The target was a putative quinol monooxygenase from Actinomycetes.

Target sequence: MTITDTVTDTATTTMTDTEDFLTATLHHDNLQADTDDPNPRPMIAILDAKPGLADAFRERIIELIRAVRQEPGCVTFIGYEARDIPGRFYLYEVYADAAAFAAHLRTDHVHAFISSIPDLSTSGPGSLFQLNEIAIPEAPATWSTQ

Starting minibinder: PAEIFDRFSNDHVVQLYNMAQALAAYQAARREAAGGRPDEEEDERLFDAQLGNLRRLMPDVDPEVVEEAFRWYMQ

Predicted structure:
């Protein structure tokens, strides 16, 4: 089985893959959006500045970092630049719980950042990855309930 | 300003954001597998189908408001 089997198939197979995606999107834990869930929400954003705009994008990311860290529900928000990929940024983010993440999404500073993306970045929607911690059996998890 | 998001519950805001992110990631993966070329017709079909999913999840929100917010996240 190869990756090409899922892409080069007929329209019938493509429609089946699409229907599987659309169905799965309704059942994914993060897509259930239970904002009563008290578990911390770790996530990582992977963002690329447009050519020549890395400095401008960094300044916008700095503004975002300052604002997000003042949210009562923000546990961690750290920006990184890739050493080997010009203009590539990583944002590691943890919100205290699902309600904190909802509050984060409603802020003016998040809306302003998202609105700046088409002008500054080649990254679009789909650049934020919500994460499940890989815990080890002999030690408490850092961010999960267990 | 995102005053349209005042029309959504907390669960709806997260659902809207998460389902837009999931669609965008899926469209990007399909584009990468196709050598970087977008399939605009399929992208539109996927947008319409996911919007339908969103409207069914939040039937108490005006369907035009749901579309406006979803388009904003998908930009």
């Amino acid at each position: 089985m190869t990756i090409t089997d899922t892409v080069t198939d007929t329209a019938t197979t493509t429609m089946t893959d699409t229907e599987d995606f659309l169905t799965a999107t309704l059942h994914h834990d993060n897509l259930q959006a239970d904002t009563d869930d008290p578990n911390p929400r770790p996530m990582i954003a992977i963002l690329d500045a447009k050519p020549g705009l890395a400095d401008a994008f960094r300044e916008r990311i700095i503004e975002l970092i300052r604002a997000v860290r003042q949210e009562p529900g923000c546990v961690t928000f750290i920006g990184y630049e890739a050493r080997d990929i010009p203009g590539r940024f990583y944002l590691y983010e943890v919100y205290a719980d699902a309600a904190a993440f909802a509050a984060h999404l409603r802020t003016d500073h998040v809306h302003a950042f998202i609105s700046s993306i088409p002008d500054l970045s080649t990254s679009g929607p789909g650049s934020l990855f919500q994460l499940n911690e890989i815990a080890i059996p002999e030690a408490p998890a850092t961010w999960s309930t267990q | 300003p995102a005053e349209i998001f005042d029309r959504f519950s907390n669960d709806h805001v997260v659902q809207l954001y998460n389902m837009a992110q999931a669609l965008a990631a899926y469209q990007a993966a399909r584009r990468e597998a196709a050598g970087g070329r977008p399939d605009e017709e399929e992208d539109e079909r996927l947008f319409d189908a996911q919007l339908g999913n969103l409207r069914r999840l939040m039937p108490d929100v005006d369907p035009e408001v749901v579309e406006e917010a979803f388009r904003w996240y998908m930009q």

All structures and changes in binding described here were predicted computationally, not measured.

## Mutant 1: D11H/Q15W

Binder D11 hydrogen-bonded to the side chain and backbone of target T35, and binder Q15 rested against target A33. Replacing both weakened the modelled interaction, so the starting sequence remained the working design. The mutant could not be placed reliably on the target, leaving the cause unclear.

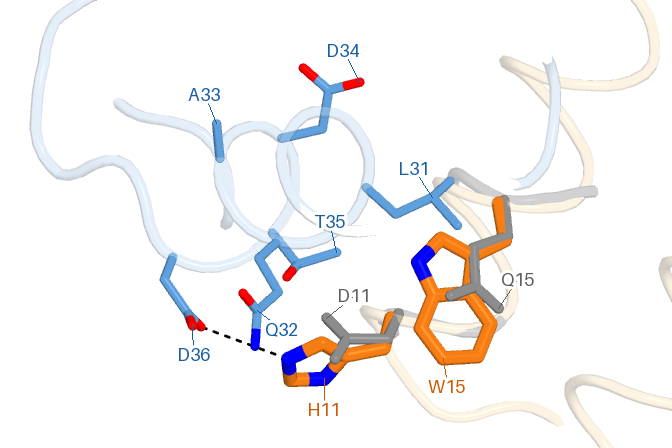
D11H/Q15W beside target residues L31 to D36, with old side chains in gray, new ones in orange and target residues in blue. These views use one predicted model apiece and draw its polar contacts as dashes; some don't hold up in repeat predictions, and the text doesn't count them.

## Mutant 2: N10D/Q27L

Binder N10 touched target T35 and A102 and hydrogen-bonded to R106, whereas binder Q27 had no consistent partner. The mutant was predicted to bind more tightly and became the working design. D10 kept the packing and formed a salt bridge with R106, L27 stayed out of contact, and binder R45 gained a hydrogen bond to target T18. The gain could not be assigned to either change alone.

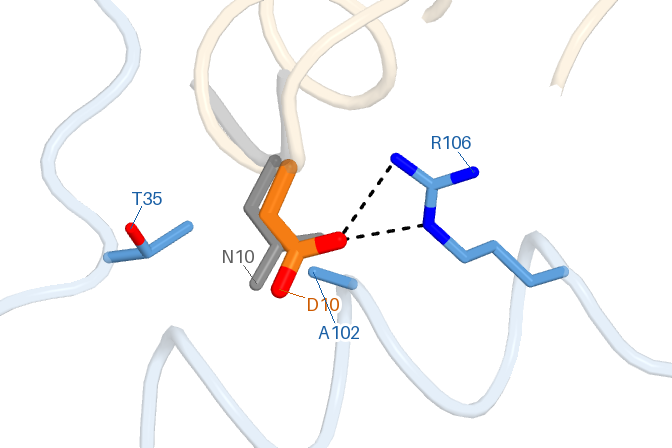
N10D with target T35, A102 and R106.

## Mutant 3: D11N/L57F/Y73F

Binder D11 contacted target A33 and T35, binder L57 grazed target L26, and binder Y73 just reached target I114 and P125. The combination gave a predicted loss and was dropped. N11 preserved the hydrogen bonds to T35, F57 packed against L26, and F73 against target L105 and I114. Apart from binder N18 slipping off target L31, the contacts offered little explanation.

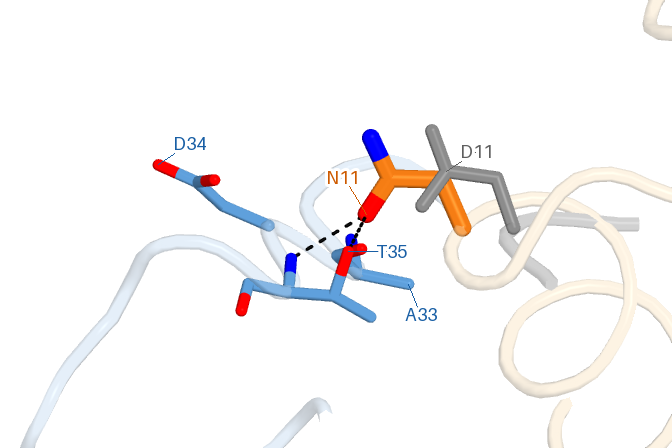
D11N with target A33, D34 and T35.

## Mutant 4: N18G

Binder N18, in helix 2, lay against target L31 and hydrogen-bonded to Q130 and the N30 backbone. With glycine there, the modelled interaction got weaker, and N18 was retained. G18 only brushed L31. Losing the amide's hydrogen bonds probably mattered, and glycine may also have loosened the helix.

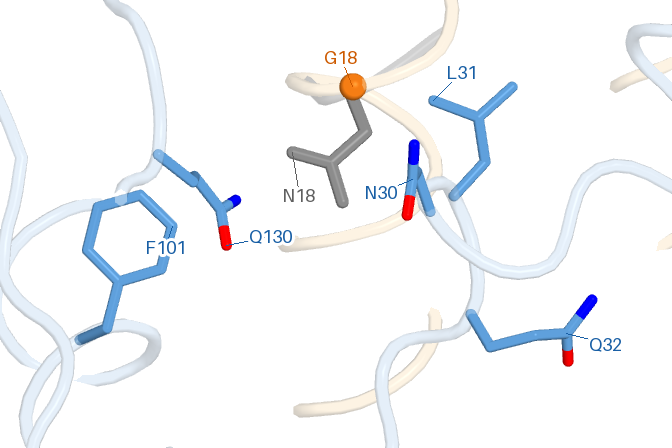
N18G among target N30, L31, Q32, F101 and Q130.

## Mutant 5: D10S

Binder D10 sat against target T35 and A102 while pairing with R106. The serine mutant was predicted to bind far more weakly and was discarded. S10 made only marginal contact with all three, suggesting that it was too short to span this site.

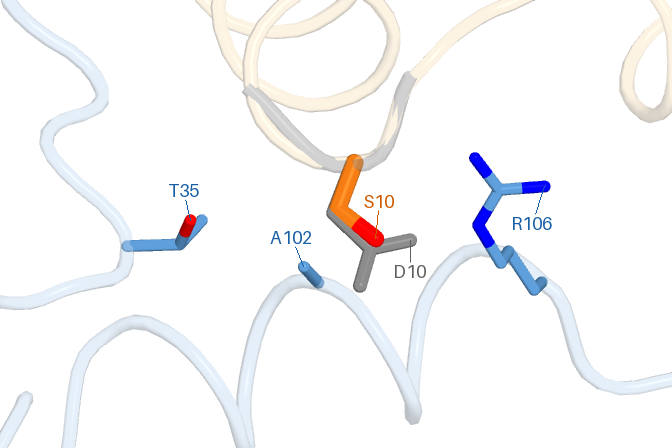
D10S with target T35, A102 and R106.

## Mutant 6: F8Y/A22S

Binder loop residue F8 hydrogen-bonded through its backbone to target R106, and binder A22 nestled against target F21 and L31. A large predicted loss left the working design unchanged. The binder adopted a different pose, with S22 against target E71 and Y8 lacking a stable partner. A hydroxyl may have suited the hydrophobic F21/L31 patch poorly, although the two changes were not separated.

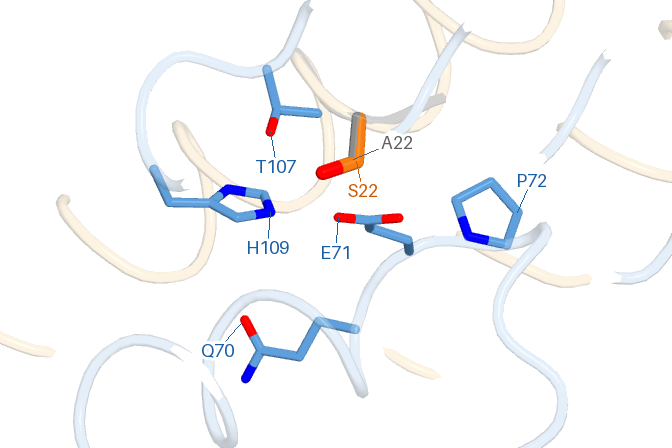
A22S near target Q70, E71, P72, T107 and H109, with the old binder superimposed on the new pose.

## Mutant 7: Y73W

Binder Y73, in helix 4, only skimmed target I114 and P125. Tryptophan strengthened the modelled interaction and was carried forward. W73 packed against target L105, H111 and I114, and binder F5 also gained contact with H111. The larger indole ring probably covered this largely nonpolar surface more fully.

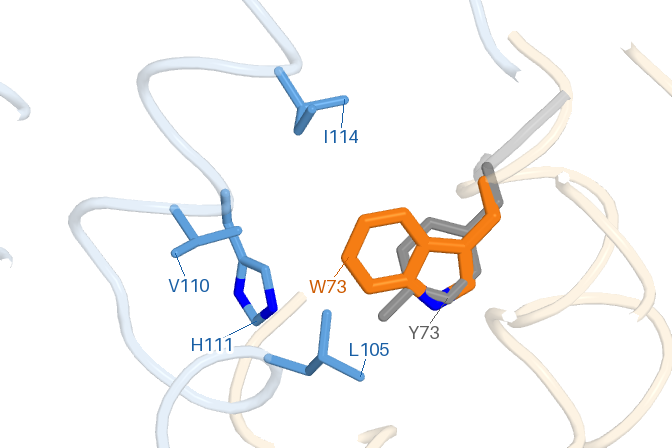
Y73W with target L105, V110, H111 and I114.

## Mutant 8: V13A

Binder V13, in helix 2, packed against target L105 and R106. Trimming it to alanine made the modelled interaction much weaker, so valine stayed. A13 scarcely reached either residue, implying that valine's methyl groups supplied important packing against this target helix.

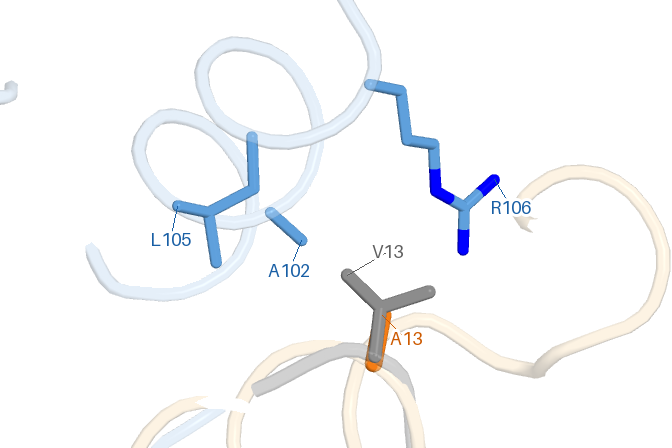
V13A with target A102, L105 and R106.

## Mutant 9: V14L/N18S

Binder V14 fitted among target A33, F101 and A102, while binder N18 engaged target N30, L31 and Q130. The pair produced a large predicted loss and was rejected. L14 kept valine's contacts and added target A98, but S18 held none of asparagine's. As with glycine, a short residue at position 18 was a plausible cause, though crowding by leucine could not be excluded.

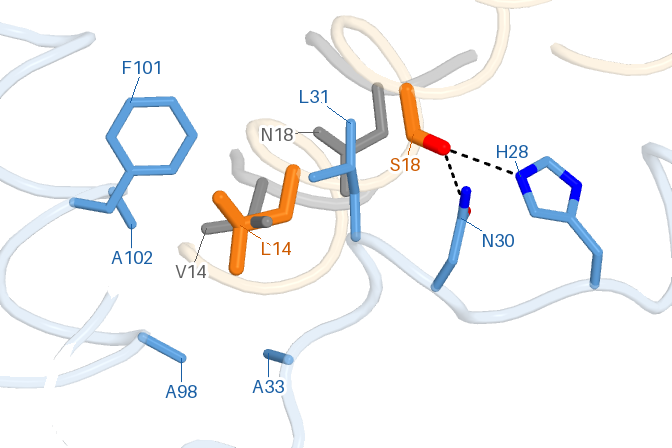
V14L/N18S among target N30, L31, A33, A98, F101 and A102.

## Mutant 10: D6E/A22Q/W73M

Binder D6 lightly touched target R106, binder A22 met target F21 and L31, and binder W73 covered target L105, H111 and I114. This mutant was predicted to bind much more weakly and was set aside. E6 remained peripheral, Q22 contacted target F21 and T25, and M73 merely grazed target P125. Loss of the indole's packing probably contributed, as might the added polar bulk at position 22.

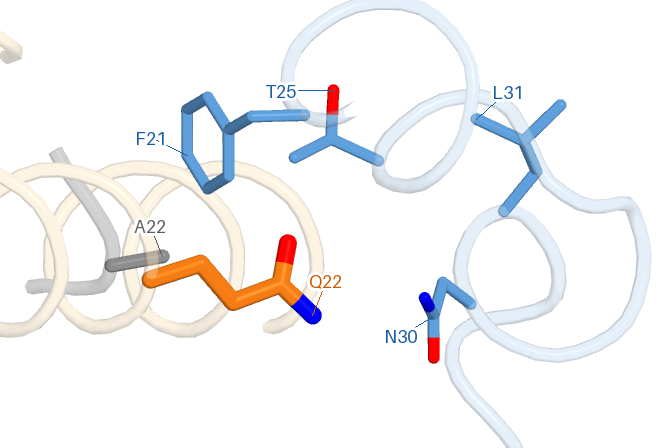
A22Q with target F21, T25, N30 and L31.

## Mutant 11: A25K

Binder A25, in helix 2, made only glancing contact with target G126. Lysine brought a predicted gain and joined the working design. K25 lay against target G126 and F129 and hydrogen-bonded to the L128 backbone. Its length apparently let it pack along the edge of the target strand while offering its amine to a carbonyl.

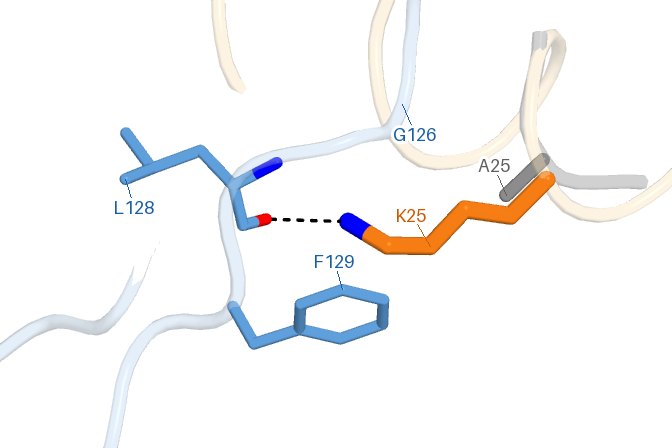
A25K with target G126, L128 and F129.

## Mutant 12: N18R

In the updated working design, binder N18 hydrogen-bonded to target Q130. The modelled interaction got weaker with arginine, which was not kept. R18 reached target L31 and the N30 backbone and formed a salt bridge with D34, but the Q130 bond disappeared, and binder D10 and D11 lost contacts with target T35. Accommodating the long side chain probably cost more than the new charge pair returned.

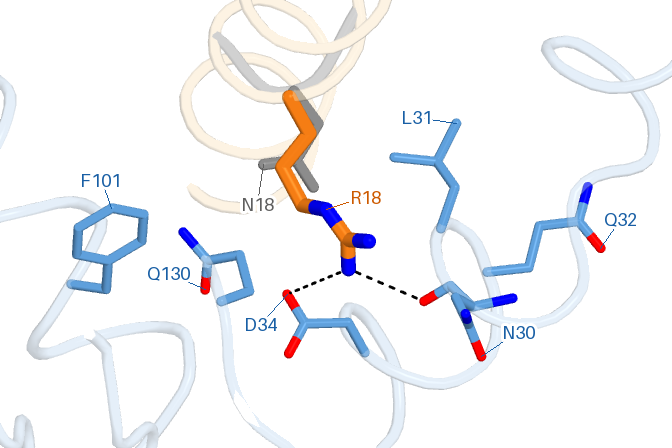
N18R among target N30, L31, Q32, D34, F101 and Q130.

## Mutant 13: M19F

Binder M19 lay loosely beside target T25, L26 and L31. Phenylalanine left predicted binding essentially unchanged, and methionine was retained. F19 packed against T25 and L26, while binder Q50 lost its hydrogen bond to T25, so gains and losses may have cancelled.

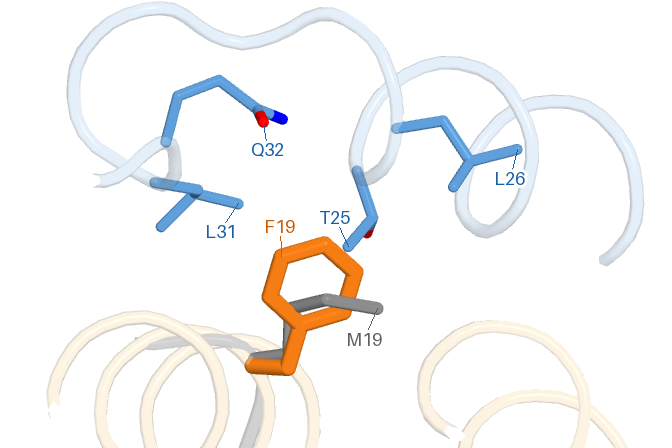
M19F with target T25, L26, L31 and Q32.

## Mutant 14: M19F/Q21N

Binder M19 again started in light contact with target T25, L26 and L31, and binder Q21 touched target G126 and bonded to its backbone. The result was a large predicted loss, and the pair was dropped. F19 met L26, and N21 kept the G126 bond while touching target P125, but the binder shifted and its D10 and D11 lost contacts with target T35. Because M19F alone had been neutral, the loss pointed to Q21N or to the combination.

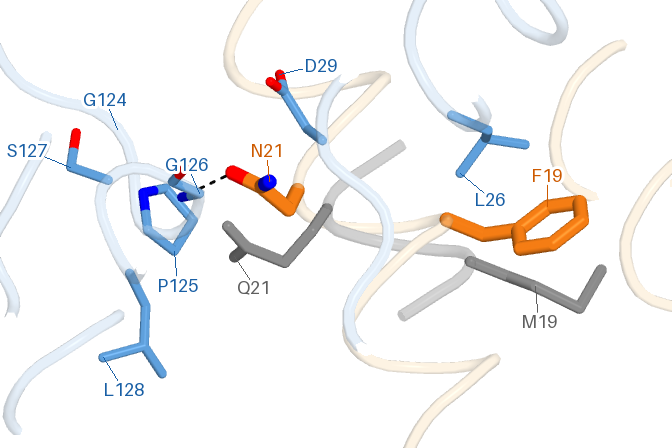
M19F/Q21N with target L26, D29 and G124 to L128.

## Mutant 15: D10N

Binder D10 packed against target T35 and A102 and formed a salt bridge with R106. Restoring asparagine made no appreciable difference to the modelled interaction, so the working design kept D10. N10 preserved the packing and hydrogen-bonded to R106. Taken with the serine mutant, this suggested that reach and hydrogen bonding mattered more here than charge.

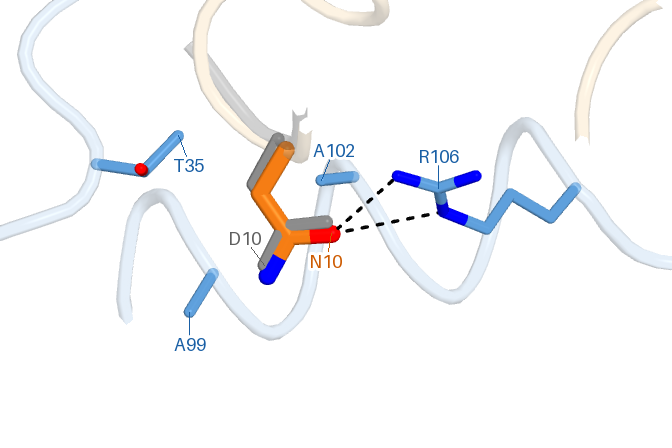
D10N with target T35, A99, A102 and R106.

## Mutant 16: I4L/D10N/Q21N

Binder I4 had no persistent target contact, binder D10 engaged target T35, A102 and R106, and binder Q21 bonded to the backbone of target G126. The mutant was predicted to bind more tightly, and all three changes were adopted. L4 stayed off the interface, N10 hydrogen-bonded to R106, and N21 bonded to the backbones of both G126 and target L128. That added bond may have helped, but Q21N had also accompanied a large predicted loss alongside M19F, so any benefit seemed to depend on context.

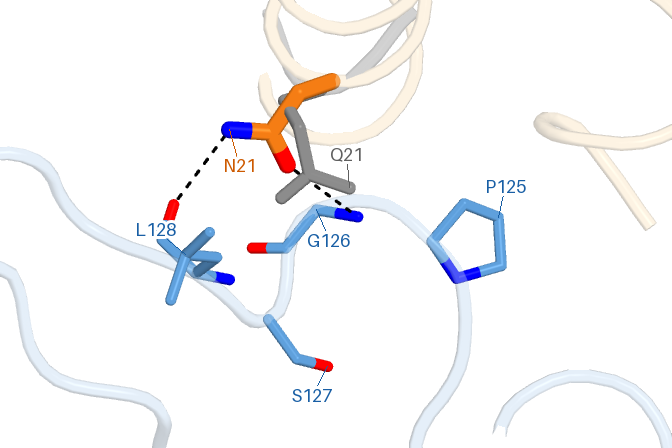
Q21N with target P125, G126, S127 and L128.

## Final design

Mutant 16 was the best design overall. It differed from the start by I4L/Q21N/A25K/Q27L/Y73W and was predicted to bind far more tightly, with a confidently modelled interface.

Final sequence: PAELFDRFSNDHVVQLYNMANALAKYLAARREAAGGRPDEEEDERLFDAQLGNLRRLMPDVDPEVVEEAFRWWMQ

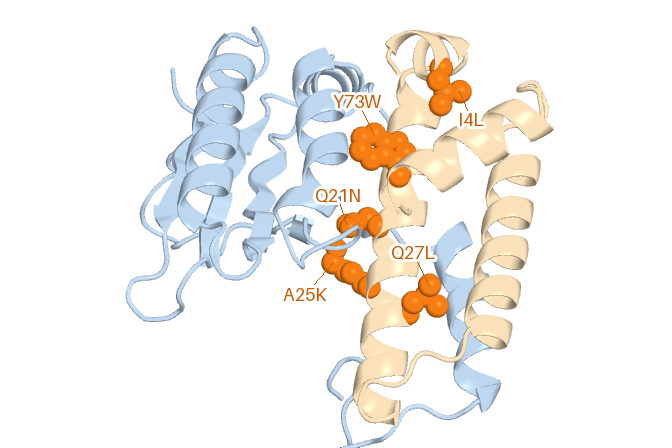
The final complex, with the target in pale blue, the binder in pale orange and side chains that differ from the start as orange spheres.

The predictions favored an interface built around binder helix 2. Its nonpolar face placed V13, V14 and Y17 against the target helix bearing F101, A102 and L105, and a small alanine at position 22 against target F21. From helix 4, a large aromatic residue, W73, extended the packing across target L105 and I114.

Around this core, the predictions favored polar side chains of suitable length: asparagine or aspartate at binder position 10 for target R106, aspartate at 11 for target T35, asparagine at 18 for target Q130, and lysine at 25 for the target L128 backbone. An amide at 21 bonded to the backbone of target G126, with its preferred length apparently depending on other changes.

The predictions argued against shrinking binder positions 10, 13 or 18, and against arginine at 18. Polar replacements at 22 and methionine at 73 were also suspect, though tested only in combinations. New contacts that came at the expense of the hydrogen bonds to target T35 accompanied weaker predicted binding.